The target was large ribosomal subunit protein uL29 from Planctomycetota.

Target sequence: MQIMTSARNLREMSAEQLQFQLDEAQKALFDLRCKAASEKLETPSLVRRARREIARIKTVLRLQELAKV

Starting nanobody, numbered sequentially: QVQLVESGGGLVQAGGSLRLSCAASGLDISFYDMAWFRRAPGKEREFVAAITGPRGITYYADSVKGRFTISRDHAKNTVSLQMNSLRPEDTAVYYCAASFLAPRPGIRRPEAYEYWGQGTRVTVSA

Here is the predicted structure of the unmutated complex.
């Protein structure tokens, strides 16, 4: 088992850490789309990784919200 | 093909300064979290500093806060570590590392990083 896989476990993160990670991923996606438009670069894999990360973070945040007392 | 090449290491007397550079090719540092780790002989890799790709947020190990500064040069696609007030305990091989969107508690852990340089040796003499 690789520790990198464990280190990406979003369920261990607090809501504040998740929101911070979400902001980082959204900024990355915005910048990647701006670069692709202006330079016609082939960055589809990073865009896909950013979109996947954003979706996972939003899911974990929603589950944490539903678990509040 | 991603390659990270560190440079700027050397021998310096205690209290002195060095500036390390990490030249990246095959990736754009603007999108990657970049970090410096170090390894003293017989020890495990120790986190030194990191800078996030998207917003440029910096993190430092407590042992280097106020003495070391991580920075980026996007035009040269390089990450630098300015090391001031060097001490003999800073003696180590310094490694540059990169990862896309490293998780926040993991940004200080070597396991979060996908790419690694070969290292540059820093020796601080009394």
């Amino acid at each position: 088992m690789q520790i990198m896989t464990s280190a990406r476990n979003l369920r261990e993160m607090s809501a504040e850490q998740l929101q911070f990670q979400l902001d980082e991923a959204q900024k990355a996606l915005f910048d990647l789309r701006c670069k692709a438009a202006s330079e016609k670069l082939e960055t589809p894999s990073l865009v896909r990784r950013a979109r996947r990360e954003i979706a996972r973070i939003k899911t974990v945040l929603r589950l944490q919200e539903l678990a509040k007392v | 093909q991603v390659q990270l090449v560190e440079s700027g290491g050397g021998l310096v007397q205690a209290g002195g300064s060095l500036r390390l550079s990490c030249a990246a090719s095959g990736l754009d540092i603007s999108f990657y979290d970049m970090a410096w780790f170090r390894r003293a002989p017989g020890k495990e890799r120790e986190f030194v500093a990191a800078i996030t790709g998207p917003r440029g947020i910096t993190y430092y190990a407590d042992s280097v806060k106020g003495r070391f500064t991580i920075s980026r040069d996007h035009a040269k696609n390089t990450v630098s570590l300015q090391m001031n007030s060097l001490r003999p305990e800073d003696t180590a091989v310094y490694y540059c590392a990169a990862s896309f969107l490293a998780p926040r508690p993991g940004i200080r852990r070597p396991e979060a990083y996908e790419y690694w340089g070969q290292g540059t040796r820093v020796t601080v003499s009394a």

All structures and binding effects here were predicted by a model, and experiments might show otherwise.

## Candidate 1: P54N

In CDR2 of the starting design, the first reference, Pro54 rested against the target's Glu24, Lys27 and Ala28. With asparagine there, predicted binding was essentially unchanged, and the reference stayed. Asn54 kept the Ala28 contact and hydrogen-bonded to the Glu24 backbone, which perhaps offset the packing it gave up.

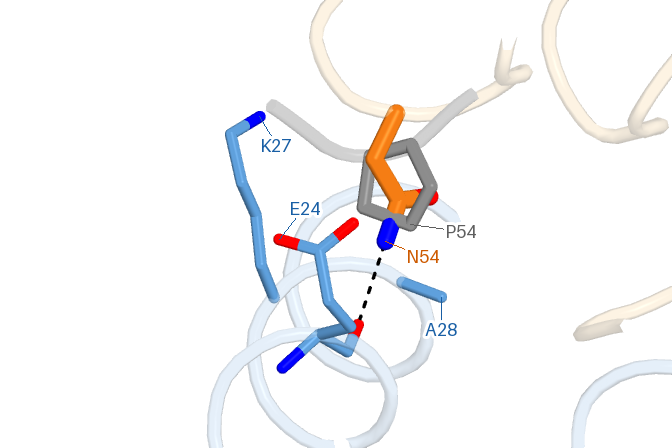
P54N is shown with the old side chain in gray, the new one in orange, and target residues Glu24, Lys27 and Ala28 in blue. The close-ups each come from a single predicted structure, whose polar contacts are dashed; the description keeps to bonds found in a majority of the models.

## Candidate 2: F100T+L101W+P103V

In CDR3, Phe100 touched the target's Leu32, Leu46, Arg49 and Ala50. Leu101 met target Glu24, Ala25 and Glu53 and made a backbone hydrogen bond to Gln21, while Pro103 touched target Arg8. Predicted affinity fell. The model could not place this candidate reliably, but shrinking one hydrophobic side chain while enlarging its neighbor may have spoiled the fit.

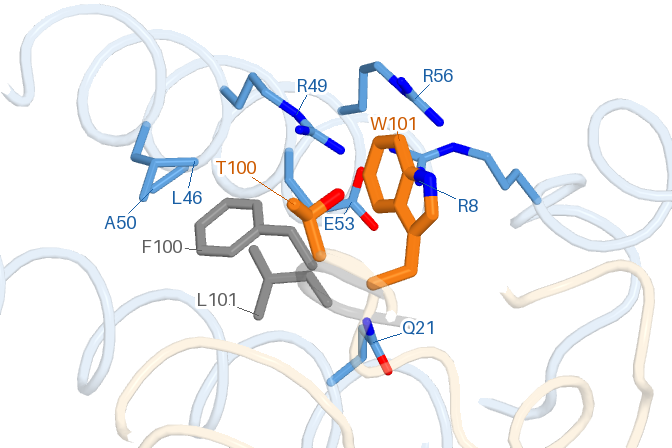
L101W and F100T are overlaid on the reference pose near target Gln21, Leu46, Arg49, Ala50 and Glu53.

## Candidate 3: P54G+P103D+R104P

These changes replaced Pro54, beside target Glu24, Lys27 and Ala28; Pro103, on target Arg8; and Arg104, which lay on target Phe20 and bonded through its backbone to Gln21. The candidate ranked lower and had no dependable pose. Exchanging prolines and adding glycine could have reshaped both loops.

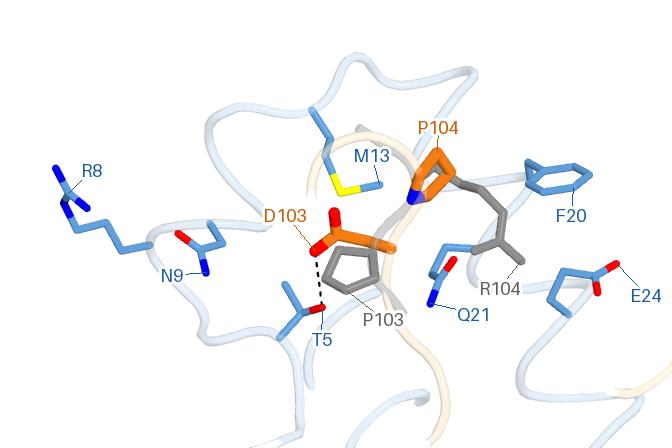
P103D and R104P appear with target Arg8, Phe20 and Gln21.

## Candidate 4: I57K+F100T+R104N

The binder's Ile57 and Arg104 both leaned on target Phe20, and Phe100 covered the patch around target Leu46. The predicted effect of replacing all three was negative. New contacts were uncertain, although losing the aromatic ring, as in candidate 2, was a plausible contributor.

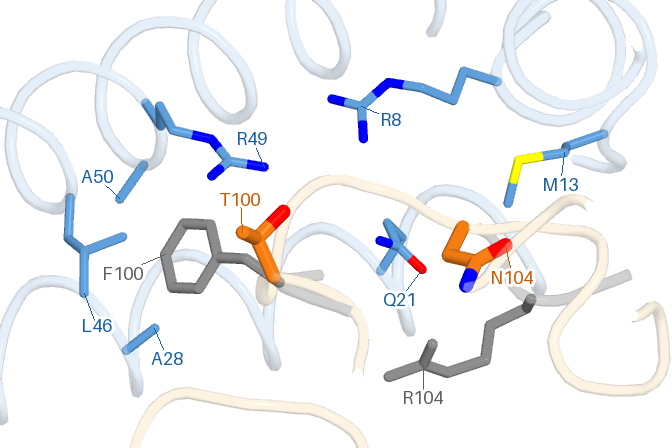
F100T and R104N are superimposed on the reference pose beside target Gln21, Leu46, Arg49 and Ala50.

## Candidate 5: R55K+L101I+E111M

Binder Arg55 formed a salt bridge with target Glu24 and touched Phe20 and Lys27. Leu101 sat by target Ala25 and Glu53, and Glu111 by target Ile3. Predicted binding was reduced, and no trustworthy complex emerged. Even conservative swaps alter reach or branching, but the loss could not be assigned to one change.

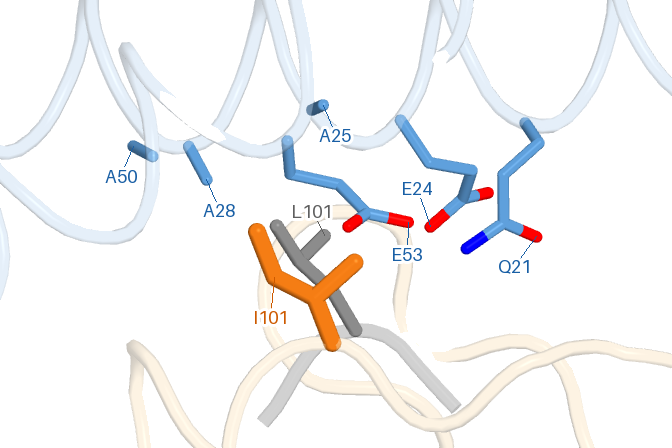
L101I is drawn among target Gln21, Glu24, Ala25, Ala28, Ala50 and Glu53.

## Candidate 6: E114L

Glu114 in CDR3 paired with the target's Arg49. On its replacement by leucine, predicted affinity decreased. The resulting pose was uncertain, but leucine cannot form a salt bridge, so this single change suggested that the charge pair mattered.

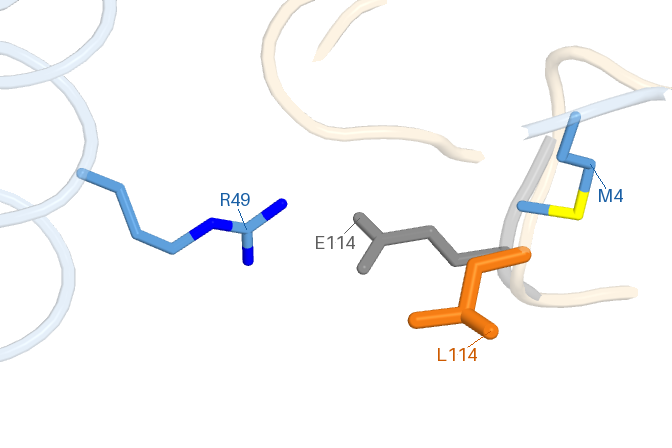
E114L is laid onto the reference pose with target Met4 and Arg49.

## Candidate 7: R104V

Here only binder Arg104, the partner of target Phe20 and Gln21, was changed. The candidate ranked level with the reference and was not kept. Val104 preserved both contacts, while binder Arg55 gained a salt bridge to target Asp23 and a hydrogen bond to the Phe20 backbone. Arginine seemed dispensable at 104, probably because the bond to Gln21 used the main chain.

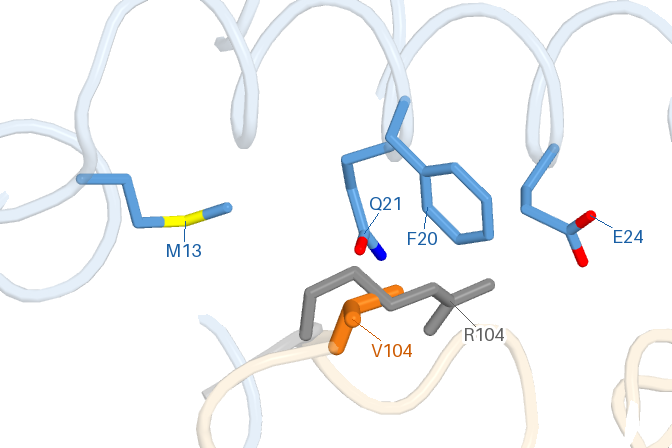
R104V is shown beside target Met13, Phe20, Gln21 and Glu24.

## Candidate 8: I57R+A102V+G106I

On the binder, Ile57 lay against target Phe20, Ala102 grazed target Gln21, and Gly106 had no consistent partner. Predicted affinity rose sharply, and this candidate became the reference.

Arg57 retained Phe20 and added a salt bridge to target Glu24, Ile106 reached target Asn9, and Val102 remained peripheral. Binder Asp33 no longer sat close to the like-charged Glu24, though Leu101 lost its contacts with target Gln21 and Glu24. Better charge matching around Glu24 was a likely contributor, but none of the three changes was tested alone.

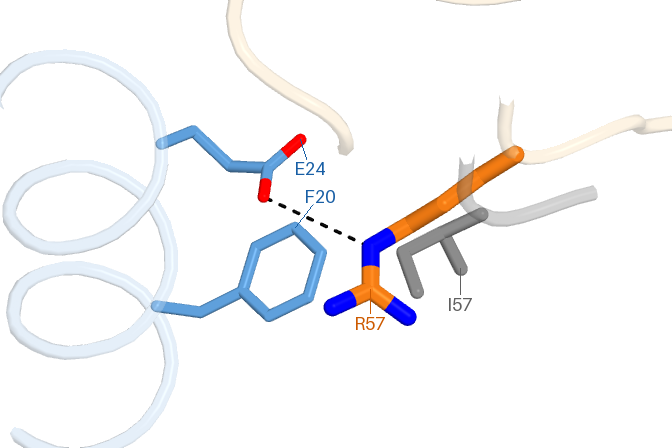
I57R appears with target Phe20 and Glu24.

## Candidate 9: F31W+R57H+F100I

Phe31 in CDR1 contacted the target's Asp31, Leu32 and Lys35. Arg57 engaged target Phe20 and Glu24, and Phe100 met target Leu46, Arg49 and Ala50. The predicted effect was strongly negative, with no reliable placement. Resizing two aromatic residues while trading arginine for a mostly neutral histidine may have disturbed all three loops.

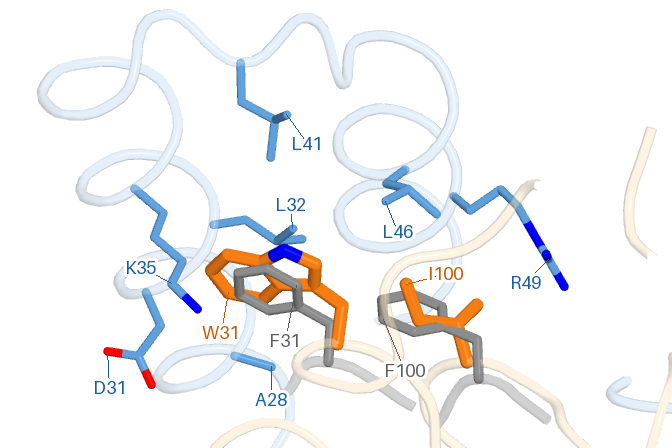
F31W and F100I are drawn near target Asp31, Leu32, Lys35, Leu46 and Arg49.

## Candidate 10: P54V

In the reference, binder Pro54 now touched only Lys27 and Ala28 of the target. Valine improved predicted binding and was carried forward. Val54 reached Glu24 as well, and binder Phe100, Leu101 and Pro103 gained contacts with target Leu32, Ala28 and Met13, respectively. A compact, branched hydrophobic residue apparently seated the binder more snugly against the helix.

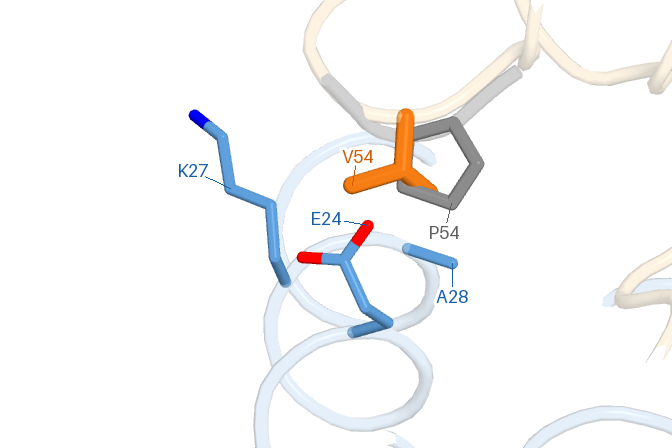
P54V is shown against target Glu24, Lys27 and Ala28.

## Candidate 11: R55G

Binder Arg55 was paired with target Glu24 and lay along Lys27. With glycine in its place, the candidate ranked lower. Gly55 made no lasting contact, binder Arg57 lost its own bridge to Glu24, and the new packing by Leu101 and Pro103 disappeared. Arg55 therefore seemed to support contacts beyond its own.

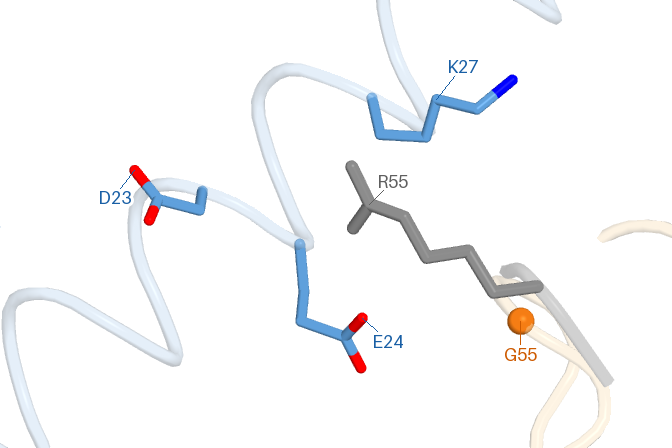
R55G appears beside target Asp23, Glu24 and Lys27.

## Candidate 12: V102L

Binder Val102 only brushed target Gln21. Leucine left predicted affinity about where it was, so valine stayed. Leu102 was just as marginal. The backbone hydrogen bond to Gln21 passed from binder Arg104 to Leu101, and Pro103 also touched Gln21, seemingly an even trade.

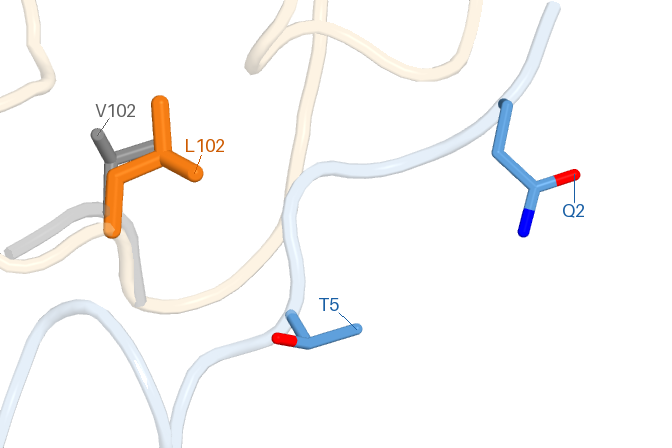
V102L is drawn with target Gln2 and Thr5.

## Candidate 13: F31Y+R57D+L101I

Binder Phe31 rested on target Asp31, Leu32 and Lys35; Arg57 on target Phe20 and Glu24; and Leu101 on target Ala25, Ala28, Ala50 and Glu53. Predicted binding was greatly reduced. No pose was secure enough to interpret, but aspartate at 57 could have turned attraction to Glu24 into repulsion. The other changes may have added to the loss.

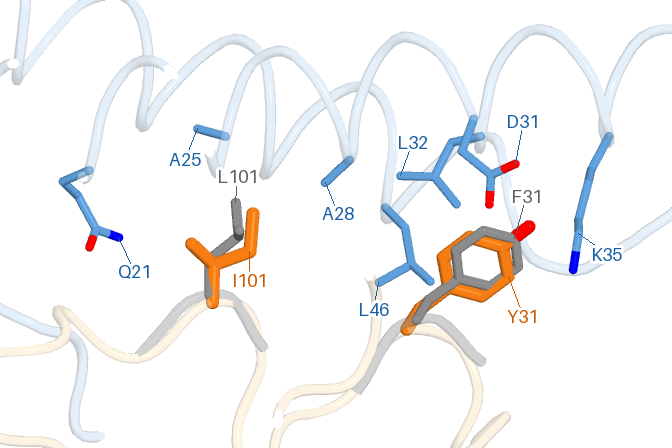
L101I and F31Y are shown among target Ala25, Ala28, Asp31, Leu32 and Lys35.

## Candidate 14: R104P+I106S+A112E

Binder Arg104 held target Phe20 and Gln21, while Ile106 now lay on target Met4, which Ala112 scarcely reached. Predicted affinity decreased.

Pro104 kept Phe20 but, lacking an amide hydrogen, lost the bond to Gln21. Ser106 only skimmed target Asn9, Glu112 hydrogen-bonded to it, and binder Leu101 and Pro103 picked up Gln21. A similar exchange at Gln21 had been neutral in candidate 12, so lost packing at 106 or a stiffer loop may have mattered more.

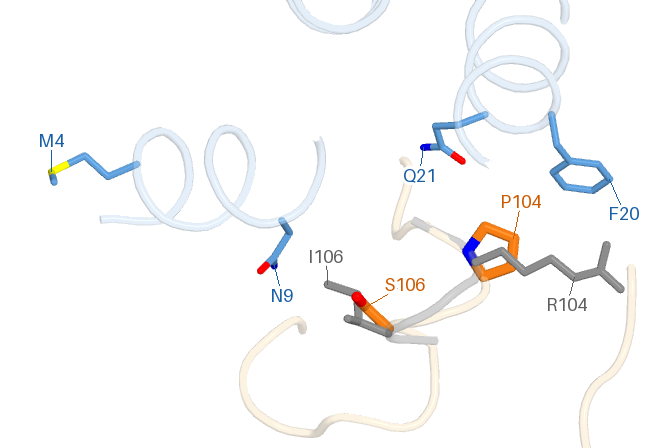
R104P and I106S appear with target Met4, Asn9, Phe20 and Gln21.

## Candidate 15: V54R

Binder Val54 fitted against the target's Glu24, Lys27 and Ala28. With arginine there, predicted affinity fell steeply. Arg54 formed salt bridges with target Glu24 and Asp31 but came close to the positive Lys27. Meanwhile, binder Arg57 lost both Phe20 and Glu24, and Arg55 lost Lys27. The long side chain probably displaced interactions worth more than those it made.

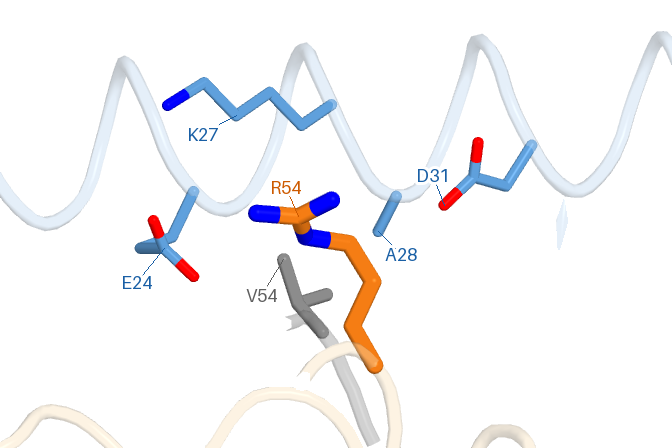
V54R is shown with target Glu24, Lys27, Ala28 and Asp31.

## Candidate 16: R55N+F100L+P103H

Binder Arg55 engaged target Glu24 and Lys27, Phe100 covered target Leu32, Leu46, Arg49 and Ala50, and Pro103 touched target Thr5 and Met13. This candidate ranked far lower, and its binding mode was unresolved. Removing Arg55 had already been costly on its own, and losing the ring at 100 may have compounded that.

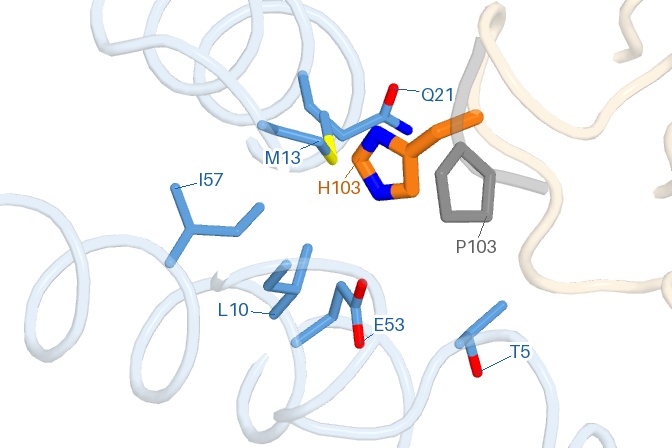
P103H is overlaid on the reference pose near target Thr5, Leu10, Met13, Gln21 and Glu53.

## Candidate 17: V102I

Isoleucine replaced binder Val102, at the fringe of target Gln21. Predicted binding showed no real change, and the reference was retained. Ile102 made the same glancing contact, suggesting that an extra carbon had little to pack against.

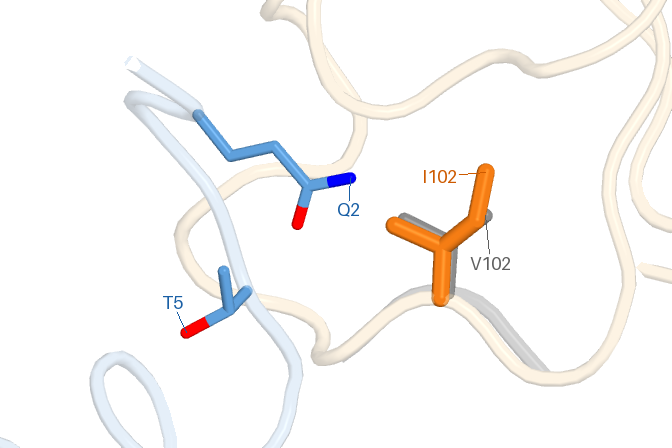
V102I appears alongside target Gln2 and Thr5.

## Candidate 18: P103Y

Binder Pro103 sat against the target's Thr5 and Met13. Predicted affinity increased with tyrosine, which entered the reference. Tyr103 contacted target Ser6, Asn9, Leu10, Gln21 and Glu53, and hydrogen-bonded to Glu53. A broad ring with a polar tip likely suited this mixed surface, outweighing the contacts that binder Ile106 and Glu111 lost with target Met4.

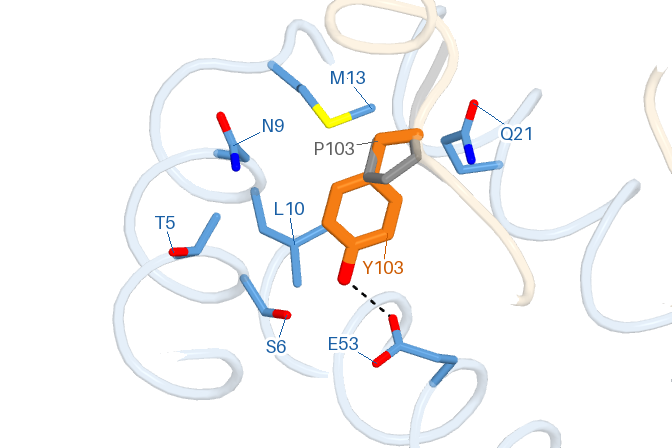
P103Y is drawn among target Ser6, Asn9, Leu10, Gln21 and Glu53.

## What the predictions favored

The best design was candidate 18, which carried P54V+I57R+A102V+P103Y+G106I. It ranked far higher than the starting nanobody, and its interface was modelled with confidence.

Final sequence: QVQLVESGGGLVQAGGSLRLSCAASGLDISFYDMAWFRRAPGKEREFVAAITGVRGRTYYADSVKGRFTISRDHAKNTVSLQMNSLRPEDTAVYYCAASFLVYRPIIRRPEAYEYWGQGTRVTVSA

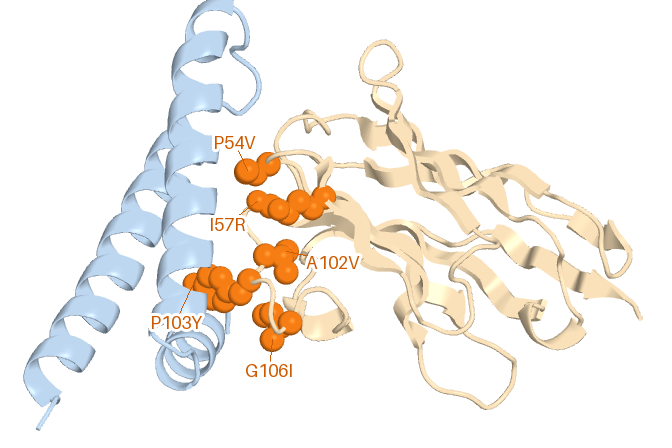
The whole final complex is shown with the target in pale blue, the binder in pale orange and the changed side chains as orange spheres.

In CDR2, the predictions favored arginines at binder positions 55 and 57, both paired with target Glu24 and packed against Lys27 and Phe20, respectively. Beside them, position 54 did best with a small hydrophobic side chain, valine.

In CDR3, they favored tyrosine at 103, reaching target Glu53, and an acidic residue at 114, facing target Arg49. Binder Phe31, Phe100 and Leu101 supplied hydrophobic packing around target Ala25, Leu32, Leu46 and Ala50. Every candidate that altered them ranked lower, although always with other changes present. Isoleucine at 106 was likewise supported only in combination. There was more freedom at 102, which accepted valine, leucine or isoleucine, and at 104, where valine matched arginine.

The predictions argued against removing the charged partners of target Glu24 and Arg49, crowding position 54 with arginine, or replacing several established contacts at once. New interactions tended to help predicted binding when they left those main contacts in place.